A minibinder against a Bacteroidales amidase

A tyrosine stood at the centre of this site, on a strand between a charged stretch of surface and a neighbouring helix. It belonged to our target, an N-acetylmuramoyl-L-alanine amidase from Bacteroidales. Every structure and outcome here was a computer prediction, and none came from the bench.

The target sequence was: MLRHNNCKIDTIMIHCTATPMGREVSRKELDRWHKAENFEPYVDGNGRETYAGYHLLVHLDGSYERLRPDEHRGQHCPQQNMNNRAVAISYVGGVDINNKPCDTRTEAQKRTLLTLVRTYRARYPDAQVIGHRDVPGVRKACPSFDAKREYAGV

The starting binder, a helical design of 67 residues, was: SDERKARKAMANVQLKYLDKLASRPKQLSKGMDVMDDIEKKYGDVSDDEKLDKIFDKILKKNGVKVN

Structure prediction before any mutation:
Amino acid sequence: MLRHNNCKIDTIMIHCTATPMGREVSRKELDRWHKAENFEPYVDGNGRETYAGYHLLVHLDGSYERLRPDEHRGQHCPQQNMNNRAVAISYVGGVDINNKPCDTRTEAQKRTLLTLVRTYRARYPDAQVIGHRDVPGVRKACPSFDAKREYAGV
Amino acid sequence: SDERKARKAMANVQLKYLDKLASRPKQLSKGMDVMDDIEKKYGDVSDDEKLDKIFDKILKKNGVKVN
Repeated sequence: MLRHNNCKIDTIMIHCTATPMGREVSRKELDRWHKAENFEPYVDGNGRETYAGYHLLVHLDGSYERLRPDEHRGQHCPQQNMNNRAVAISYVGGVDINNKPCDTRTEAQKRTLLTLVRTYRARYPDAQVIGHRDVPGVRKACPSFDAKREYAGV
Repeated sequence: SDERKARKAMANVQLKYLDKLASRPKQLSKGMDVMDDIEKKYGDVSDDEKLDKIFDKILKKNGVKVN
């Protein structure tokens, strides 16, 4: 499904998977979890469904993969109509071994996130860069670091 | 495992290209479109050396030096 009511992308939003430090998350696992939460899927031209609600996923080794096309609405933040307004970039991690919010980003993930944010800022020069927790009405620690401050000069 | 290797190889090439474009905002603004197109065309390639050669050719055609 395309973005609702011709909404423009005005936000680059950083998420985490809220999973323990050092524990990798595959696309298949994320898809299974988001399907279980009844997220609206993206359906490609071949009828294949993707329930994973982010646009991009950044793995522990710094590799990344496309989950949904940028022109398709996400399923990651209903508040403030963000599913229609944001490109959602999620990194694997975000809690410690005690399941407490923690900046678990590997150095490779930090480099990849910066490269992706810089790229999207060039594409959407008026877009804000924020973390999930910066959205009014969100009561989460996601993405477990201050993305708004970190990317303020990007 | 083979899927993971291919993803890592593709992402490494894509990130290298995006980093080289950082000083070229007009080209960088199209960066994700280029990355999506490369993945669509070459997404099953898991050979790092082959992907590097493909990436070098695409950058050369776009006037970007890669070293």

That tyrosine was the target's Tyr64, and the binder's first two helices lay across it and its surroundings. Each candidate was made by editing the current lead, the best design up to that point, and was compared with it.

Candidate 1. We began with Gln14→Arg + Gly31→Ala. On the binder's first helix, Gln14 lay against the target's Tyr64 and hydrogen-bonded to it, while Gly31, on the second, had no steady partner. The short version: likely no change in binding, so the lead stayed. Arg14 kept both interactions with the tyrosine, though near the like charge of the target's Arg66, and Ala31 found no partner. Another long, polar side chain could apparently do the glutamine's job.

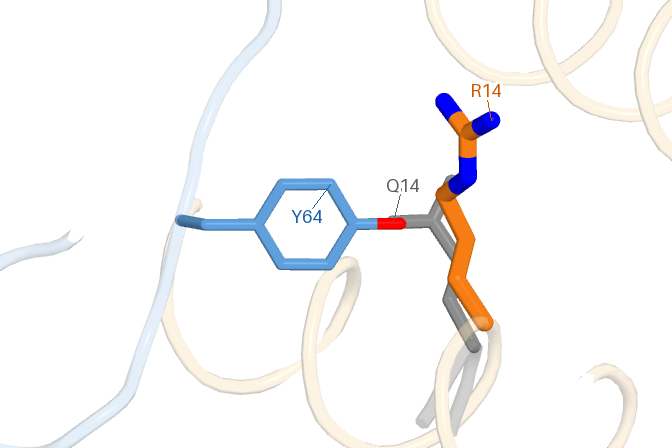
Gln14→Arg is shown beside the target's Tyr64, with the old side chain gray, the new one orange and target residues blue, as in all close-ups. The close-ups each come from a single predicted structure, whose polar contacts are dashed; a bond that most other predictions lack is treated as absent in the text.

Candidate 2. Asp33→Ala edited a second-helix residue that formed a salt bridge with the target's Arg123. The computed verdict was stabilizing for binding, and this became the current lead. Ala33 made no steady contact, but the binder's Leu28 and Ser29 now engaged Arg123, and its Arg4 paired with the target's Asp61, while a few other contacts lapsed. Releasing Arg123 may have let it settle against the helix.

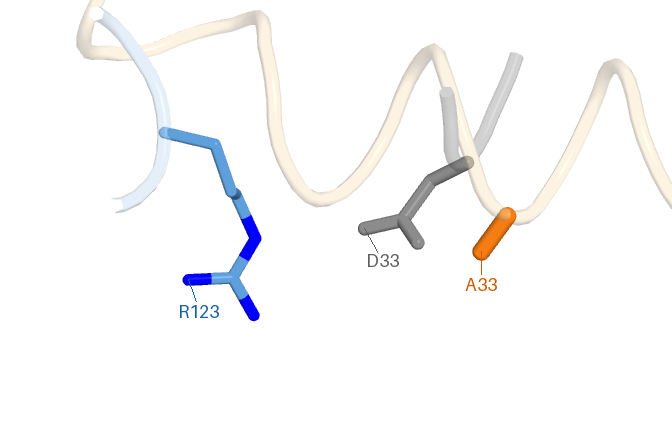
Asp33→Ala is shown with the target's Arg123.

Candidate 3. Next came Gln14→Gly + Leu15→Asn. Gln14 held the target's Tyr64, and Leu15 nestled among the target's Tyr64, Thr112 and Thr115. The pair was expected to weaken the complex greatly, and was dropped. No reliable binding arrangement emerged. Losing a hydrogen bond, nonpolar surface and helix stability together could explain that, but neither edit could be blamed alone.

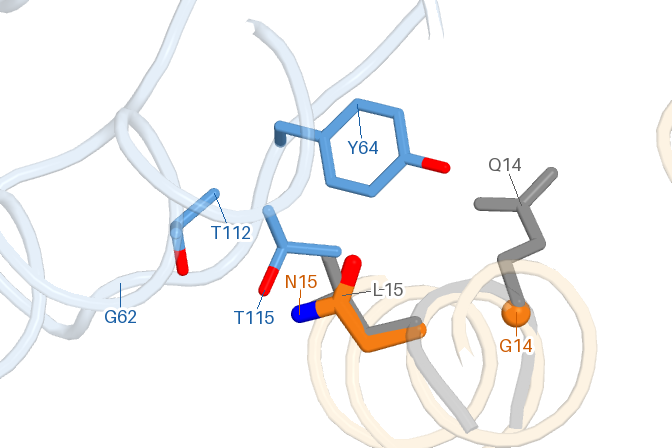
Gln14→Gly + Leu15→Asn is overlaid on the earlier pose, near the target's Tyr64, Thr112 and Thr115.

Candidate 4. Met32→Pro + Glu39→Gly altered the second helix, where Met32 rested on the target's Thr119, Tyr120 and Arg123, and Glu39 just grazed the target's Glu65 and Arg66. Once these edits were made, the binder was predicted to grip far more loosely than the current lead. It found no convincing placement. Proline interrupts a helix's backbone hydrogen bonds and glycine adds flexibility, so the helix itself may have suffered.

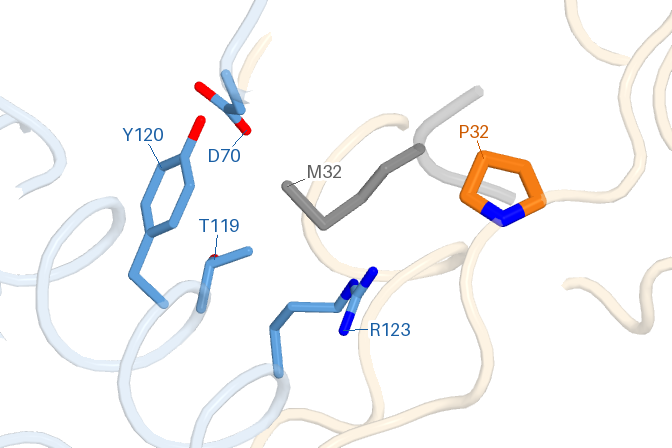
Met32→Pro is overlaid on the earlier pose, beside the target's Thr119, Tyr120 and Arg123.

Candidate 5. Glu39→Ile changed only that residue skimming the target's Glu65 and Arg66. In the prediction, it appeared to impair binding severely, and was set aside. Ile39 only brushed the target's Tyr64, while the binder's Arg7 left the target's His59 and lost its hydrogen bond to Ser63. The old residue's faint contacts did not explain so large an effect, though isoleucine may have suited this charged edge poorly.

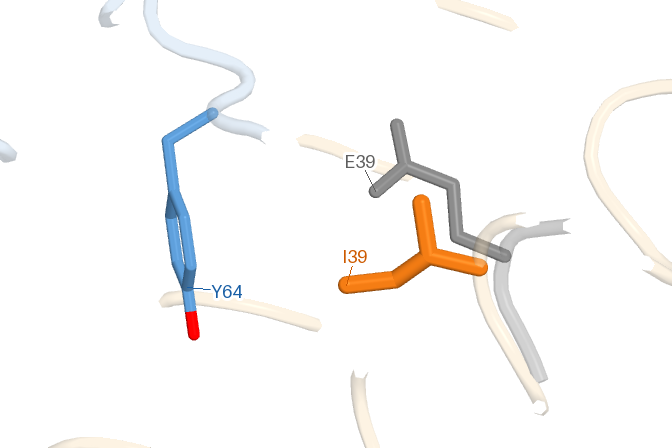
Glu39→Ile is shown near the target's Tyr64, with the old binder overlaid on the new pose.

Candidate 6. Leu15→Gln + Asp19→Gly took in the leucine lying against the target's Tyr64, Thr112 and Thr115, and a first-helix aspartate salt-bridged to the target's Arg118. In short, predicted binding hardly changed, and the lead stood. The pose shifted: Gln15 met the target's Gly62 and hydrogen-bonded to the backbone of Ser63, and Gly19 had no partner. The binder's Leu18 moved onto Tyr64 and Thr112, perhaps standing in for the missing leucine.

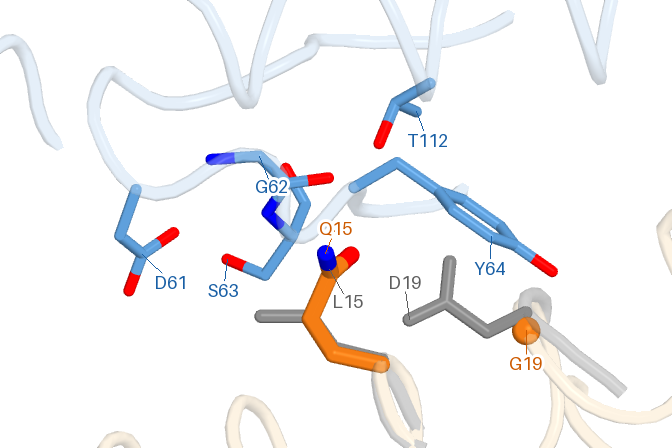
Leu15→Gln + Asp19→Gly is shown near the target's Gly62, Ser63, Tyr64 and Thr112, with the old binder overlaid on the new pose.

Candidate 7. In Leu18→Glu + Glu39→Asp, the first-helix leucine had leaned on the target's Thr119, and the glutamate had lightly touched the target's Glu65 and Arg66. The modelled verdict was strongly destabilizing for binding, so neither edit was kept. The binder had no dependable pose. Burying a charge where leucine had been is a plausible cause, although shortening residue 39 may also have mattered.

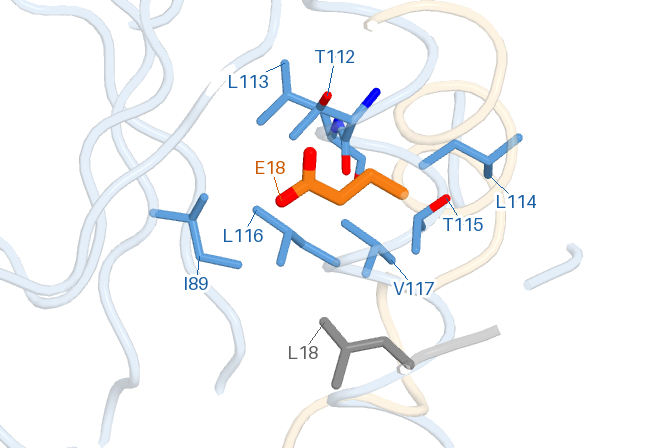
Leu18→Glu is overlaid on the earlier pose, near the target's Thr112, Thr115 and Leu116.

Candidate 8. Arg7→Asp + Gln14→Pro changed the first helix. Arg7 stretched over the target's His59, Ser63 and Glu65, hydrogen-bonding to the serine, and Gln14 engaged the target's Tyr64. These edits were expected to weaken the complex drastically, and went no further. No trustworthy pose was found. Aspartate would bring negative charge toward Glu65 and proline could kink the helix, and either might have sufficed.

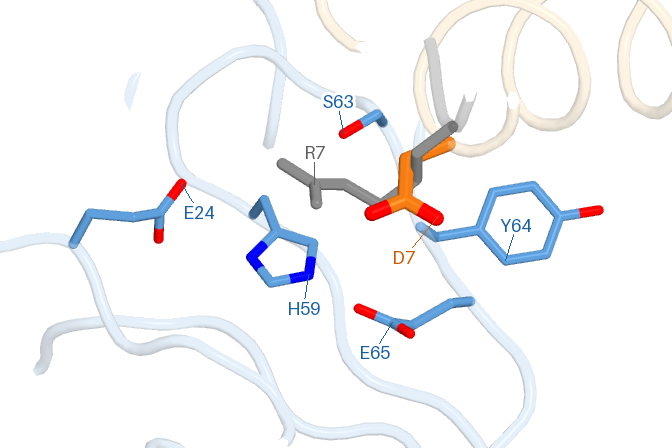
Arg7→Asp is overlaid on the earlier pose, beside the target's His59, Ser63 and Glu65.

Candidate 9. Ala11→Gly concerned a first-helix methyl group tucked against the target's Ser63 and Tyr64. With this edit, the modelled grip was much looser than the current lead's, and the alanine stayed. Gly11 scarcely reached the target's Gly62 and Ser63, and the binder's Gln14 lost its hydrogen bond to Tyr64. The methyl probably both filled a small space and steadied the helix.

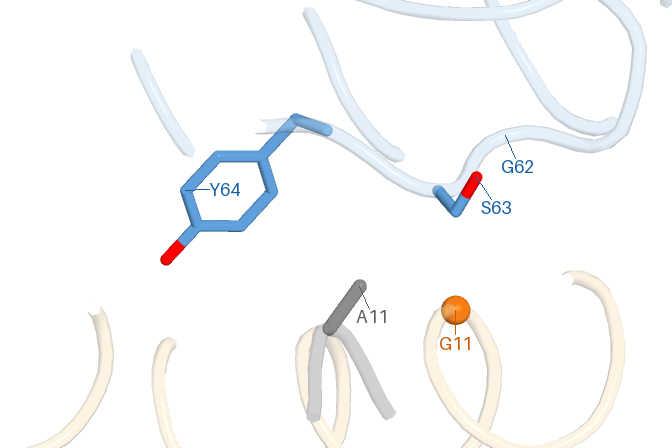
Ala11→Gly is shown with the target's Gly62, Ser63 and Tyr64.

Candidate 10. Asp19→Leu replaced the binder's salt-bridge partner for the target's Arg118. It appeared to have no real effect on predicted binding, so the lead was retained. Leu19 made no lasting contact, and the other contacts held. The bridge was probably worth little, as is common for charge pairs exposed to water.

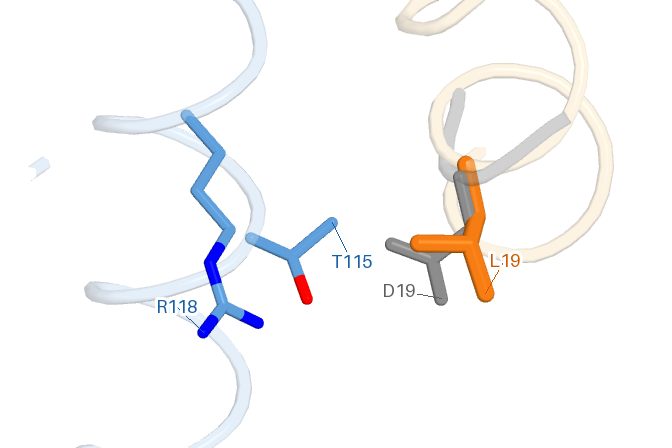
Asp19→Leu is shown with the target's Thr115 and Arg118.

Candidate 11. Ala11→His returned to the alanine beside the target's Ser63 and Tyr64. The short version: likely much worse binding, and the edit was discarded. His11 hydrogen-bonded to the target's Thr112 and Gly62 backbone, but the pose shifted and the binder's Arg7 came away from the target's His59 and Glu65. The ring seemed too bulky for the original fit, a cost the new bonds did not repay.

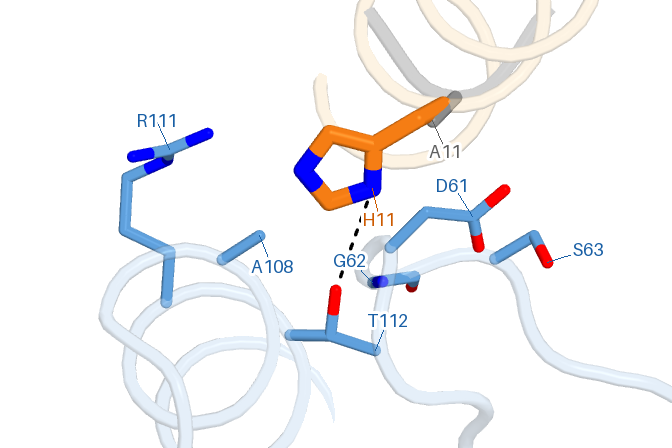
Ala11→His is shown near the target's Gly62, Ser63 and Thr112, with the old binder overlaid on the new pose.

Candidate 12. Leu18→Glu + Ser29→Asp involved the leucine on the target's Thr119 and a second-helix serine that touched and hydrogen-bonded to the target's Arg123. The computed verdict was heavily destabilizing for binding, and the lead remained. No credible pose formed. Both candidates carrying Glu18 had now fared this way, which cast suspicion on that charge, though it was never tried alone.

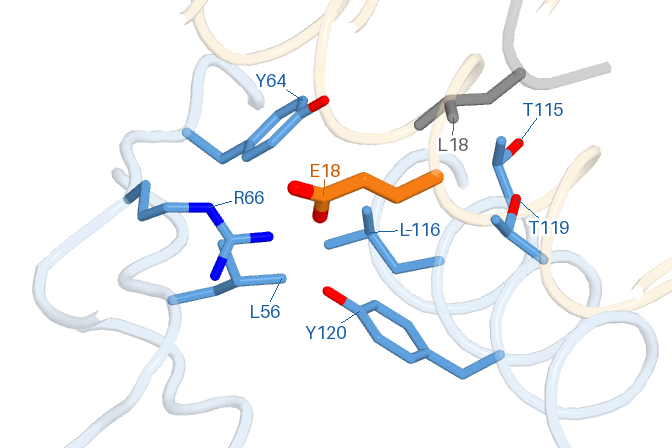
Leu18→Glu is overlaid on the earlier pose, near the target's Tyr64, Leu116, Thr119 and Tyr120.

Candidate 13. Ser29→Ala + Asp48→Glu edited the serine bonded to the target's Arg123 and a third-helix residue with no steady target contact. The pair was expected to strengthen the complex, and became the current lead, with Ala33 retained. Ala29 still lay against Arg123, Glu48 stayed off the interface, and the binder's Glu39 gained a hydrogen bond to the backbone of the target's Arg66. Both new residues favor helices more than the old ones, so either may have firmed up the fold.

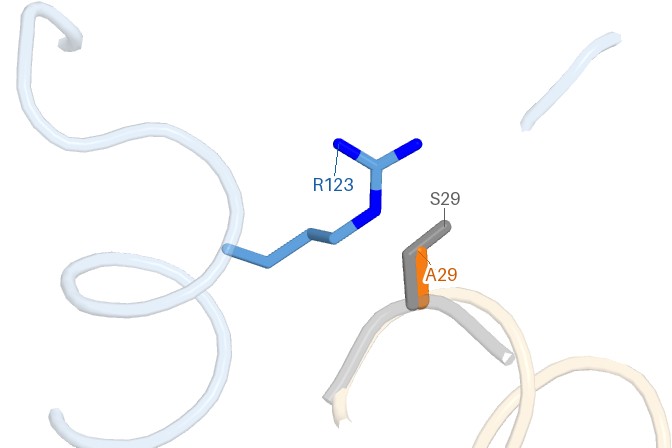
Ser29→Ala is shown with the target's Arg123.

Candidate 14. Asp19→Glu lengthened a side chain that, in this lead, had no regular partner on the target. Once it was made, the binder was predicted to hold on far more loosely, so Asp19 stayed. Glu19 formed a salt bridge with the target's Arg111, but the binder's Lys8 and Glu39 lost hydrogen bonds to the target's backbone at Asp61 and Arg66, respectively. Since leucine had been tolerated here, length alone seemed an unlikely cause; the new bridge may have tugged the binder out of place.

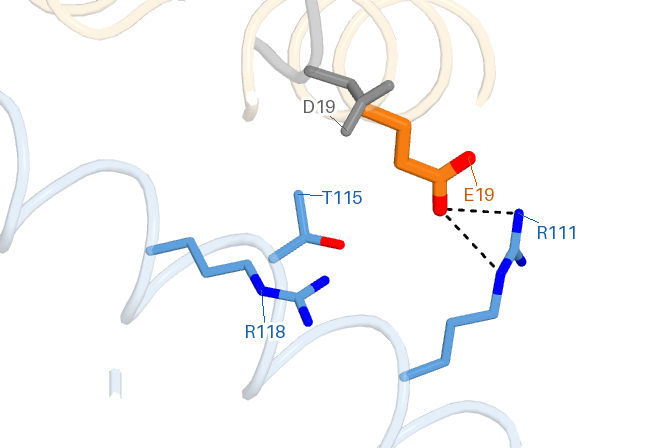
Asp19→Glu is shown with the target's Arg111, Thr115 and Arg118.

Candidate 15. Met32→Asn changed the methionine spanning the target's Thr119, Tyr120 and Arg123. It appeared to leave computed binding about the same, and was not adopted. The binder took a different pose, with Asn32 touching and hydrogen-bonding to the target's Thr115. The tie therefore did not show that asparagine could fill methionine's place in the original arrangement.

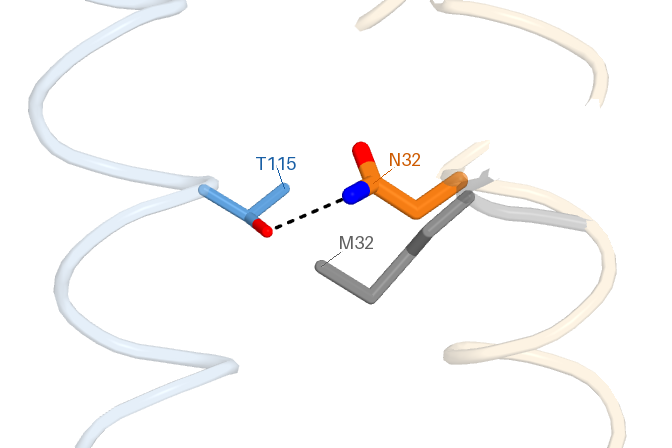
Met32→Asn is shown near the target's Thr115, with the old binder overlaid on the new pose.

Candidate 16. Gln14→Met + Ala29→Ser edited the glutamine bonded to the target's Tyr64 and the alanine resting on the target's Arg123. Put briefly, binding was likely worse, and the lead held. Met14 still touched the tyrosine but made no hydrogen bond. Ser29 regained its bond to Arg123, while the binder's Glu39 lost its bond to the target's Arg66 backbone. Either the missing polar tip at 14 or the return of serine could have been responsible.

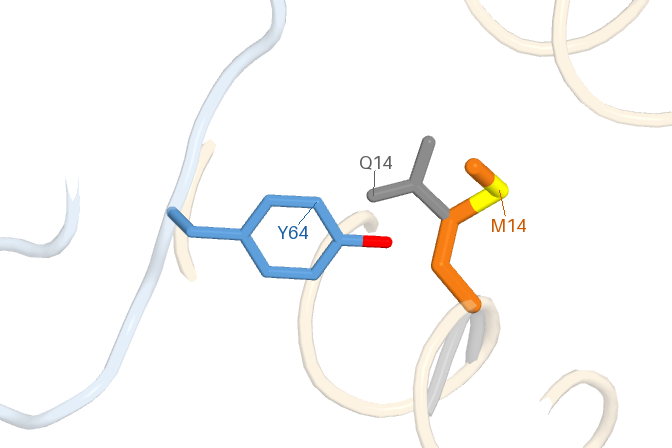
Gln14→Met is shown with the target's Tyr64.

Candidate 17. Ala11→Leu + Leu15→Ile changed the alanine against the target's Ser63 and Tyr64, and the leucine among the target's Tyr64, Thr112 and Thr115. The predicted verdict was sharply destabilizing for binding, and the pair was rejected. The binder docked differently, with Leu11 on the target's Ala122 and Arg123, and Ile15 on its Thr119, Tyr120 and Arg123. Crowding at 11 would fit the histidine result, though the branched isoleucine may have contributed.

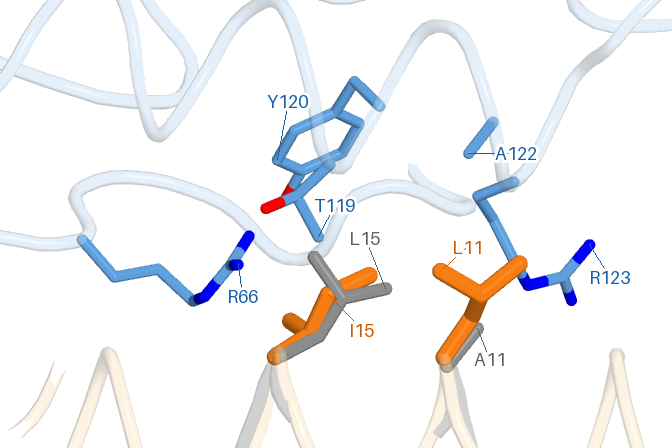
Ala11→Leu + Leu15→Ile is shown near the target's Thr119, Tyr120, Ala122 and Arg123, with the old binder overlaid on the new pose.

The best design overall was candidate 13, carrying Ser29→Ala + Asp33→Ala + Asp48→Glu. It was predicted to bind far better than the starting design, with a confidently modelled interface.

Its sequence was: SDERKARKAMANVQLKYLDKLASRPKQLAKGMAVMDDIEKKYGDVSDEEKLDKIFDKILKKNGVKVN

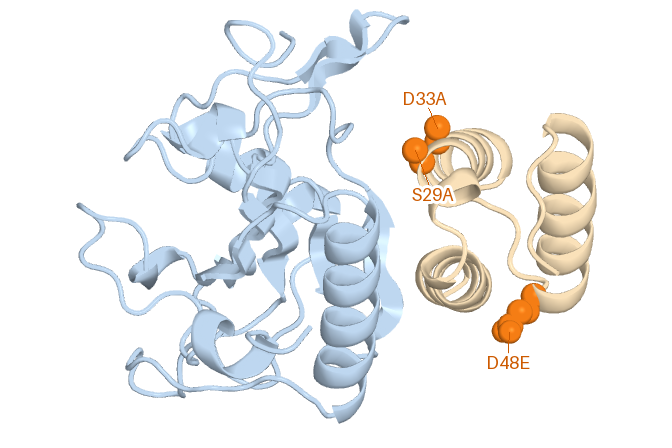
The final complex is shown with the target pale blue, the binder pale orange and the side chains that differ from the start as orange spheres.

So what did this target want? Along the binder's first helix, the predictions favored a close fit around the target's Tyr64: alanine at 11, a long hydrogen-bonding side chain at 14, and leucines at 15 and 18, although 15 tolerated glutamine in a shifted pose. The binder's Arg7 and Lys8 met the target's polar stretch from His59 to Glu65.

Along the second helix, the predictions favored nonpolar contact with the target's Thr119, Tyr120, Ala122 and Arg123, supplied by Leu28, Ala29 and Met32, with alanine preferred to aspartate at 33. The binder's Asp36 and Glu39 held the target's Arg66 by its side chain and backbone, respectively.

The predictions argued against glycine or bulk at 11, glutamate at 19 and isoleucine at 39. From paired edits only, they also argued against negative charge at 7 or 18 and proline within either contact helix. An extra salt bridge or hydrogen bond was no guarantee of better predicted binding, and both improvements came with giving one up at the edited site.